# Side-chain replacements in a nanobody against a FAS1-like dehydratase domain-containing protein

The starting design is a 116-residue nanobody (VHH) that cannot be placed on its target with any confidence. That target is a FAS1-like dehydratase domain-containing protein from Dehalococcoides, possibly a single domain of it. Nothing here is measured experimentally: all structures and binding effects are computational predictions.

Target sequence: MLNTKYTLEDLRANPGLKLLPLRLVIERGMVERFCRATGDDVENWQAEAPPSLALTLGFGQMLEAISADNITVLHGSSELESLKPLEIGQEVVVETSLLSLRERPGKMGLSSFLNFEMQVSNNKGELLAKVCQLAIVYSA

Starting design: QLQLVESGGGLVQAGGSMRLSCAASGSISTYIMGWHRQAPGKQRELVAAISGDVTHYDDSVKGRFTISRDNTKNTVYLQMNSLKVEDTAVYYCARITGGENDADYWGQGTQVTVSS

Computed backbone of the complex, before any changes:
């Protein structure tokens, strides 16, 4: 298994760090669970997933990558640029990079603001979505 | 077009060490680079990868193999220590693009044979 957890020192030393790419299939069950969680009707999504599903595709890998060393993670913000539909049954590649890291003192000690970008593409290399996720982390 | 050329393979006794090199014809500094291996009758598998200066290893080689690179020489290395017979394989250098086993450029491979 090649996915690993990164320390804050690793992240600080590696601006632009790329996580190993994820390859996954947009499955109907995945869309059904997403619709249930968001209050959407899955019957509206027969051939394509809701565009906002893209926000979820790399999120777990990101959280696992930054969960080392008793780190507490808060989600700060998300941005989505939807370029092409996510087709149910389609295989996609999610490429995640750490775009920036900024640290600020706060009430709970030093907080780190991590801006990740996920690019979602199909097997032809066509970009389907761009996602930015801001994670706010602090060590206890 | 990028070319990747592996060298350093050969015959080694179990418990021994060997260092593989992968010379790239262009810059590799912004890419994820990997070493893969393929044993006879088995599928090719990624054993080590490097992104920036952060390294990743398959559990079967962790603690024994070290991937590194020299971006000024466009070269990737694999230091293999405490070699076992099951490490016998053709080792390939690759530029990883779409998943662990997806690369847009592969070297021709170098044979590593570990004898008991």
């Amino acid at each position: 298994m090649l996915n690993t957890k990164y320390t804050l020192e690793d992240l600080r030393a590696n601006p632009g760090l790329k996580l190993l790419p994820l390859r996954l299939v947009i499955e109907r069950g995945m869309v059904e669970r997403f619709c249930r969680a968001t209050g959407d009707d899955v019957e509206n999504w027969q051939a394509e997933a809701p565009p906002s599903l893209a926000l979820t595709l790399g999120f777990g890998q990101m959280l696992e990558a930054i969960s080392a060393d008793n780190i507490t993670v808060l989600h700060g913000s998300s941005e989505l640029e939807s370029l092409k539909p996510l087709e149910i049954g389609q295989e996609v590649v999610v490429e995640t990079s750490l775009l920036s890291l900024r640290e600020r003192p706060g009430k709970m000690g030093l907080s780190s603001f991590l801006n990740f970008e996920m690019q979602v593409s199909n097997n032809k290399g066509e970009l389907l979505a761009k996602v930015c996720q801001l994670a706010i982390v602090y060590s206890a | 077009q990028l070319q990747l050329v592996e060298s350093g393979g050969g015959l080694v006794q179990a418990g021994g060490s060997m260092r593989l090199s992968c010379a790239a014809s262009g810059s590799i500094s912004t890419y994820i680079m990997g070493w893969h291996r393929q044993a006879p009758g088995k599928q090719r598998e990624l054993v080590a990868a490097i992104s920036g200066d952060v390294t990743h290893y398959d559990d079967s080689v962790k603690g024994r193999f070290t991937i590194s690179r020299d971006n000024t020489k466009n070269t990737v290395y694999l230091q293999m220590n405490s070699l076992k017979v099951e490490d016998t394989a053709v080792y390939y250098c690759a530029r990883i693009t779409g998943g662990e086993n997806d690369a847009d450029y592969w070297g021709q491979g170098t044979q590593v044979t570990v004898s008991s």

Residues are numbered sequentially along each chain, without an antibody scheme. Each design is compared with its parent, the best design up to that point.

## Ile96Leu

Binder Ile96 lies in CDR3 and has no assignable contacts. With Ile96Leu, the modelled complex seems more loosely bound, and the parent stays. The pose remains uncertain, so contacts cannot explain the cost of moving the side chain's branch.

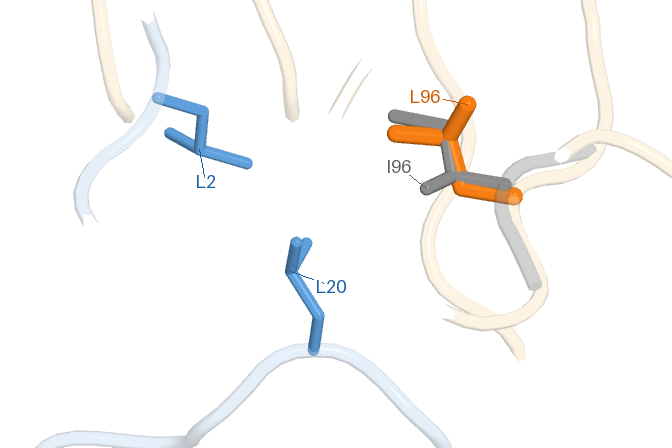
Ile96Leu near target Leu2 and Leu20, with the old binder laid onto the new pose, the old side chain gray, the new one orange and target residues blue. Each close-up shows one of several predicted models, with close polar atoms joined by dashes; the description keeps to bonds found in a majority of the models.

## Asp102Glu

Binder Asp102, also in CDR3, likewise has no defined partner. Under Asp102Glu, predicted affinity holds steady, and aspartate is retained. The longer acid leaves the placement unresolved.

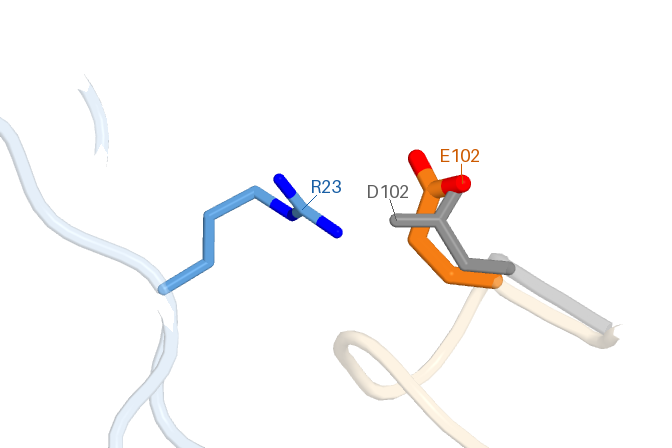
Asp102Glu near target Arg23.

## His56Gln

His56Gln exchanges a CDR2 ring of unknown contacts for a flexible amide. The computed call is better, and this design becomes the parent. The nanobody now has a defined pose: its Gln56 rests against target Leu2, Asn3 and Tyr6, hydrogen bonding to Tyr6 and the Asn3 backbone. Glutamine probably reaches polar groups on this loop that the stiffer histidine cannot.

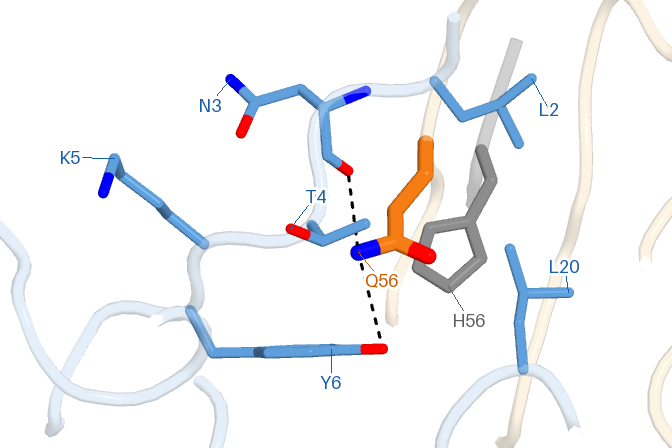
His56Gln among target Leu2, Asn3, Thr4, Lys5, Tyr6 and Leu20.

## Ile32Tyr

Binder Ile32, in CDR1, lies against target Lys18 and Leu20. Given Ile32Tyr, binding is expected to be greatly diminished, and isoleucine stays. No reliable pose survives, perhaps because the aromatic ring is too large for the space beside this loop.

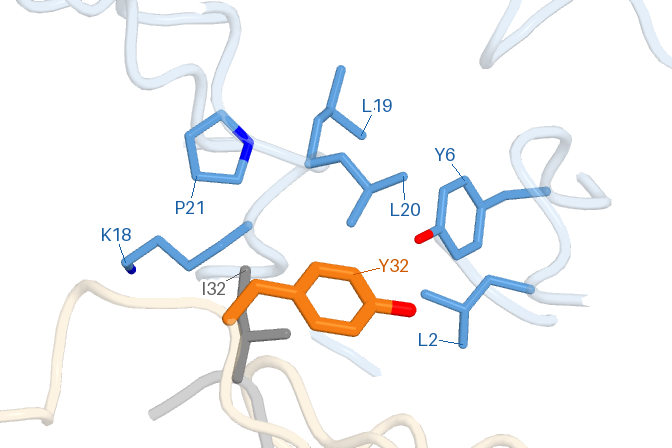
Ile32Tyr with target Leu2, Tyr6 and Lys18 through Pro21.

## Ala49Ser

Binder Ala49, in CDR2, grazes target Leu2 and Leu20. With Ala49Ser, the modelled complex seems about as tightly bound, so alanine remains. Serine makes the same marginal contacts, suggesting that a hydroxyl fits but gains nothing beside two leucines.

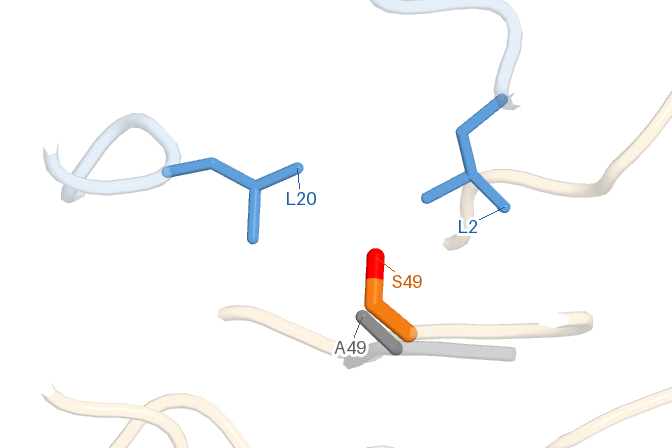
Ala49Ser beside target Leu2 and Leu20.

## Val54Tyr

Binder Val54, in CDR2, sits against target Tyr6, Leu17 and the helical Asp10. Under Val54Tyr, predicted affinity falls sharply, and the replacement is dropped. The placement becomes uncertain, plausibly because a site that suits compact valine cannot accommodate tyrosine.

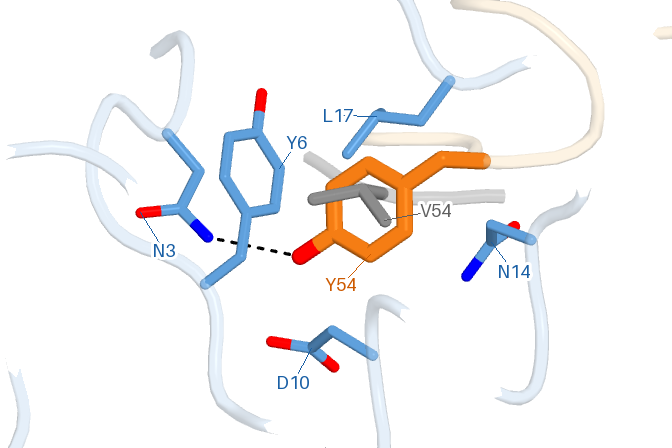
Val54Tyr with target Asn3, Tyr6, Asp10, Asn14 and Leu17.

## Tyr31Asp

Tyr31Asp puts a short acid in place of a CDR1 aromatic that has no lasting target contact. The prediction comes out better, and the replacement is carried forward. Binder Asp31 only brushes target Lys18. Attraction between their opposite charges may help, as it needs no tight packing, though removing the tyrosine could also contribute.

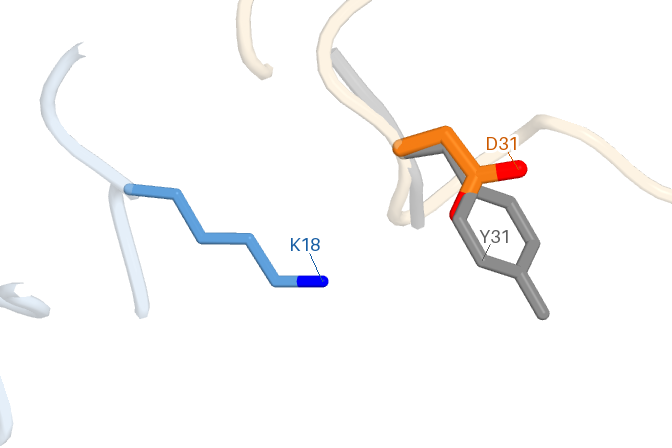
Tyr31Asp near target Lys18.

## Ala49Gly

In this parent, binder Ala49 makes only glancing contact with target Leu2. Given Ala49Gly, much weaker binding is expected, and alanine is kept. The nanobody loses its defined pose, which so slight a contact hardly explains. Since serine is tolerated, the position may need a β-carbon to fill space or restrain the binder's backbone.

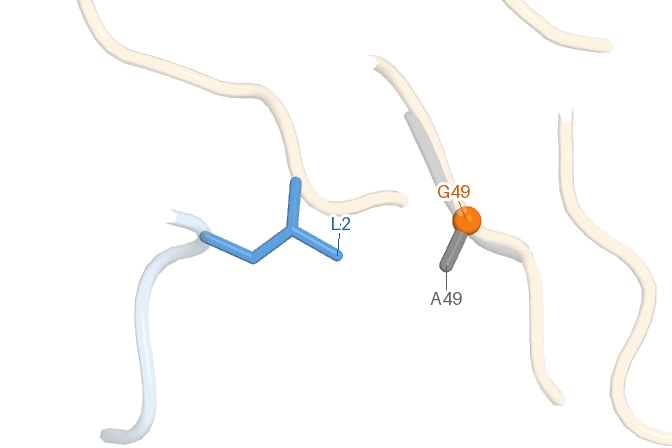
Ala49Gly near target Leu2.

## Ile32Trp

Binder Ile32 still rests on target Lys18 and Leu20. With Ile32Trp, the modelled complex seems far more loosely bound, and the parent stands. Tryptophan, like tyrosine, yields no dependable placement, strengthening the inference that large rings crowd this site.

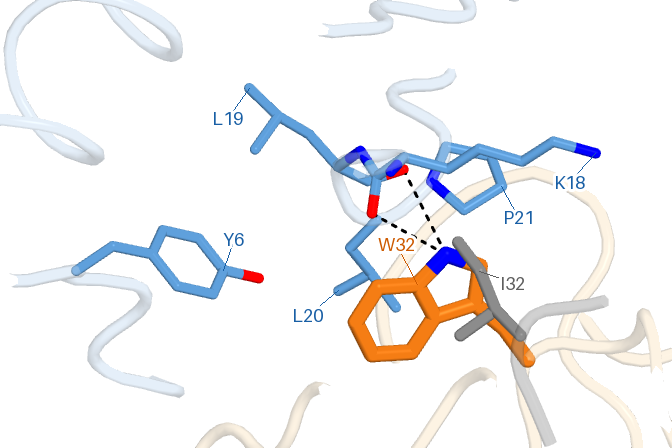
Ile32Trp with target Tyr6 and Lys18 through Pro21.

## Ile32Val and Gly52Glu

This design shortens binder Ile32, which contacts target Lys18 and Leu20, and adds an acid at CDR2 Gly52, which skims target Asn14. Under the pair, predicted affinity drops steeply, and neither is kept. No trustworthy pose remains. Valine may pack too sparsely, or glutamate may intrude where only glycine fits, but the two effects cannot be separated.

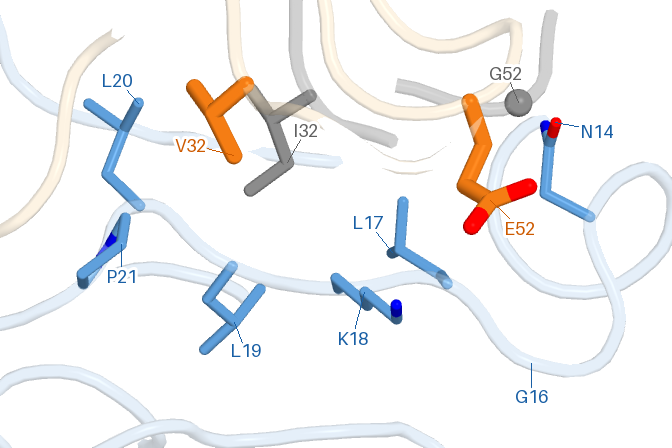
Ile32Val and Gly52Glu with target Asn14 and Gly16 through Pro21.

## Asp58Glu and Thr97Ser

Binder Asp58, in CDR2, hydrogen bonds to the backbone of target Met1, while Thr97 in CDR3 lightly touches target Pro21, Val93 and Glu95. For Asp58Glu with Thr97Ser, the computed call is better, and both enter the parent. Binder Glu58 loses the hydrogen bond and grazes target Leu2. Binder Ser97 brushes only target Pro21, against which binder Ile96 now packs. That packing may account for the gain, although this design alone credits neither replacement.

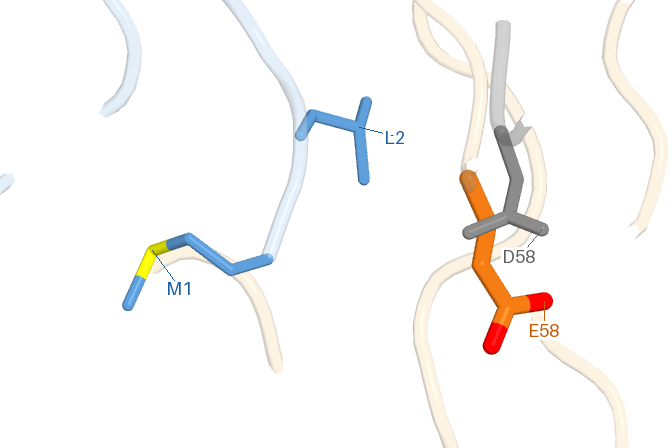
Asp58Glu near target Met1 and Leu2.

## Glu58Asp

This reversion shortens binder Glu58, which just reaches target Leu2, while keeping binder Ser97. Given Glu58Asp, expected binding is essentially unaltered, so glutamate stays. Aspartate recovers the hydrogen bond to the target Met1 backbone, and binder Gln56 gains packing against target Tyr6. Either acid seems to serve, pointing to position 97 as the source of the preceding gain.

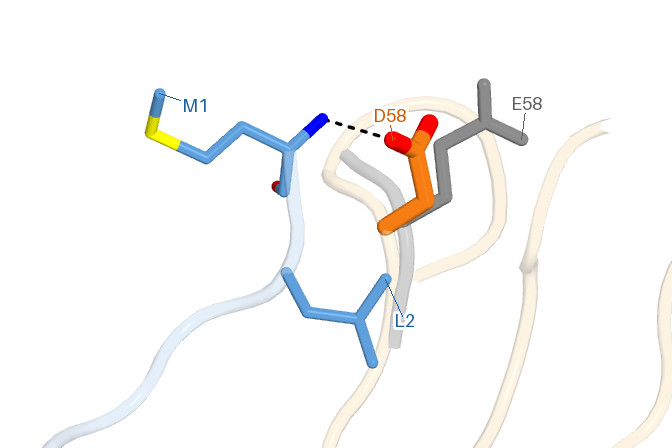
Glu58Asp near target Met1 and Leu2.

## Ser97Thr

The complementary reversion restores a methyl group to binder Ser97, which brushes target Pro21. With Ser97Thr, the modelled complex seems more loosely bound, and serine is retained. Threonine makes faint contact with target Pro21 and Val93. This isolates a benefit of serine, whose smaller side chain may let CDR3 settle closer to the target.

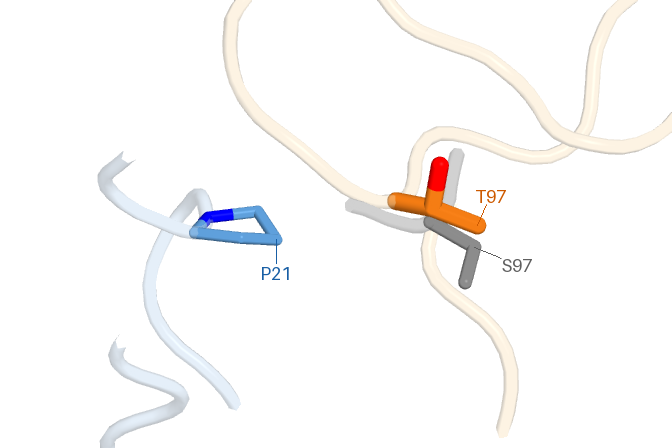
Ser97Thr beside target Pro21.

## Thr55Gly

Binder Thr55, in CDR2, has no persistent contact with the target. Under Thr55Gly, predicted affinity goes up, and this design becomes the parent. Glycine has no steady contact either, but the interface shifts elsewhere. Binder Gln56 gains a hydrogen bond to the target Lys5 backbone, and binder Glu100 packs against target Met1. Meanwhile, binder Val54 and Gln56 lose their packing against target Leu17 and Leu2, respectively. The benefit appears indirect, perhaps arising from a backbone conformation that glycine adopts more easily.

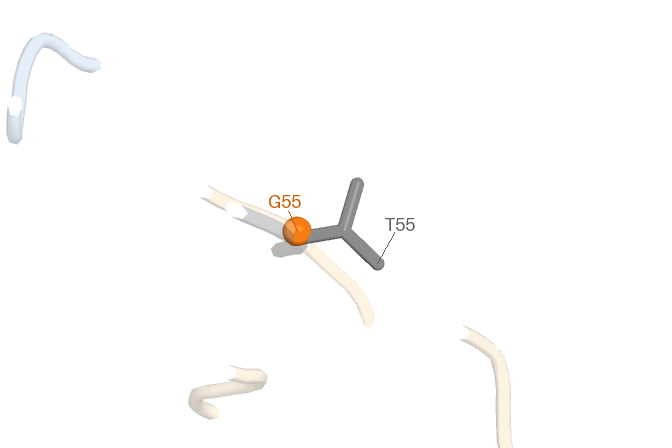
Thr55Gly, with no target residue close enough to be drawn.

## Thr30Asp

Binder Thr30, in CDR1, hydrogen bonds through its backbone to target Lys18. For Thr30Asp, the computed call is no real difference, and threonine stays. The bond persists, and binder Gln56 regains packing against target Leu2. A main-chain interaction is probably indifferent to this change of side chain.

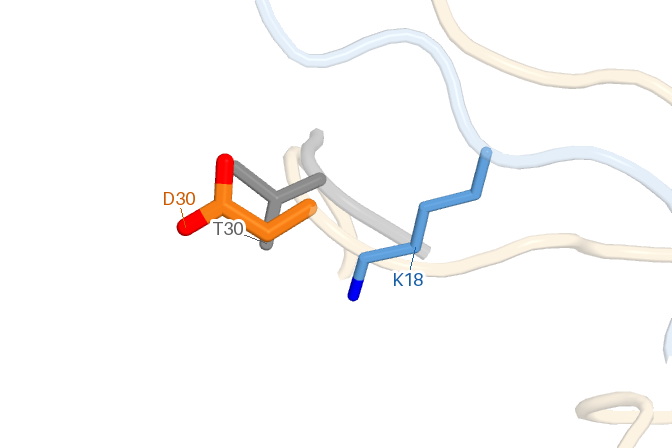
Thr30Asp near target Lys18.

## The design carrying Tyr31Asp, Thr55Gly, His56Gln, Asp58Glu and Thr97Ser

The highest-ranked variant is the one produced by Thr55Gly. It is predicted to bind far better than the starting design, and its interface is modelled with confidence.

Final design: QLQLVESGGGLVQAGGSMRLSCAASGSISTDIMGWHRQAPGKQRELVAAISGDVGQYEDSVKGRFTISRDNTKNTVYLQMNSLKVEDTAVYYCARISGGENDADYWGQGTQVTVSS

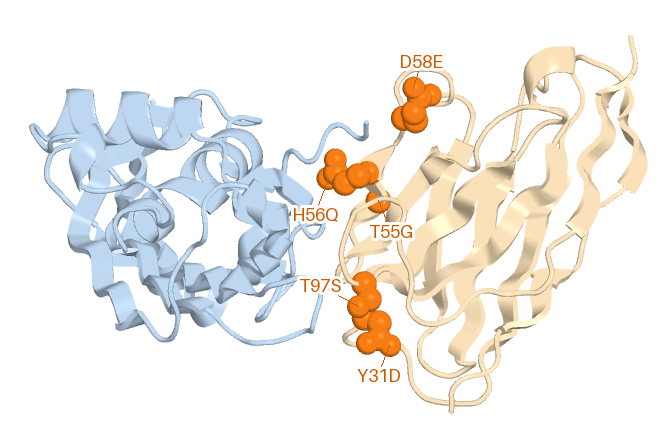
The whole final complex, with the target pale blue, the binder pale orange and side chains that differ from the start as orange spheres.

## What the predictions favor

The predictions favor a binder that engages two mostly looped stretches of the target, Met1 to Tyr6 and Asn14 to Arg23. Aliphatic side chains supply much of the packing: binder Ile32 on target Lys18 and Leu20, binder Val54 on target Tyr6 and Asp10, framework Leu46 on target Leu2 and Leu20, and binder Ile96 on target Leu20 and Pro21.

Polar contacts complete the interface. Glutamine is preferred to histidine at binder position 56, where it bonds to the target backbone. Binder Thr30 and Ser51 hydrogen bond with target Lys18, binder Asp53 with target Asn14, and binder Glu100 with the backbone of target Leu2 and Pro21. Target Arg23, on a strand, bonds to the binder's Gly98 backbone and forms a salt bridge with binder Asp102. Several of these roles rest on the modelled structure alone.

Around these contacts, the predictions favor aspartate at binder position 31, glycine at 55 and serine at 97, and accept alanine or serine at 49 and either acid at 58. They disfavor large aromatics at 32, tyrosine at 54, glycine at 49, valine at 32 combined with glutamate at 52 and, at least in the starting design, leucine at 96.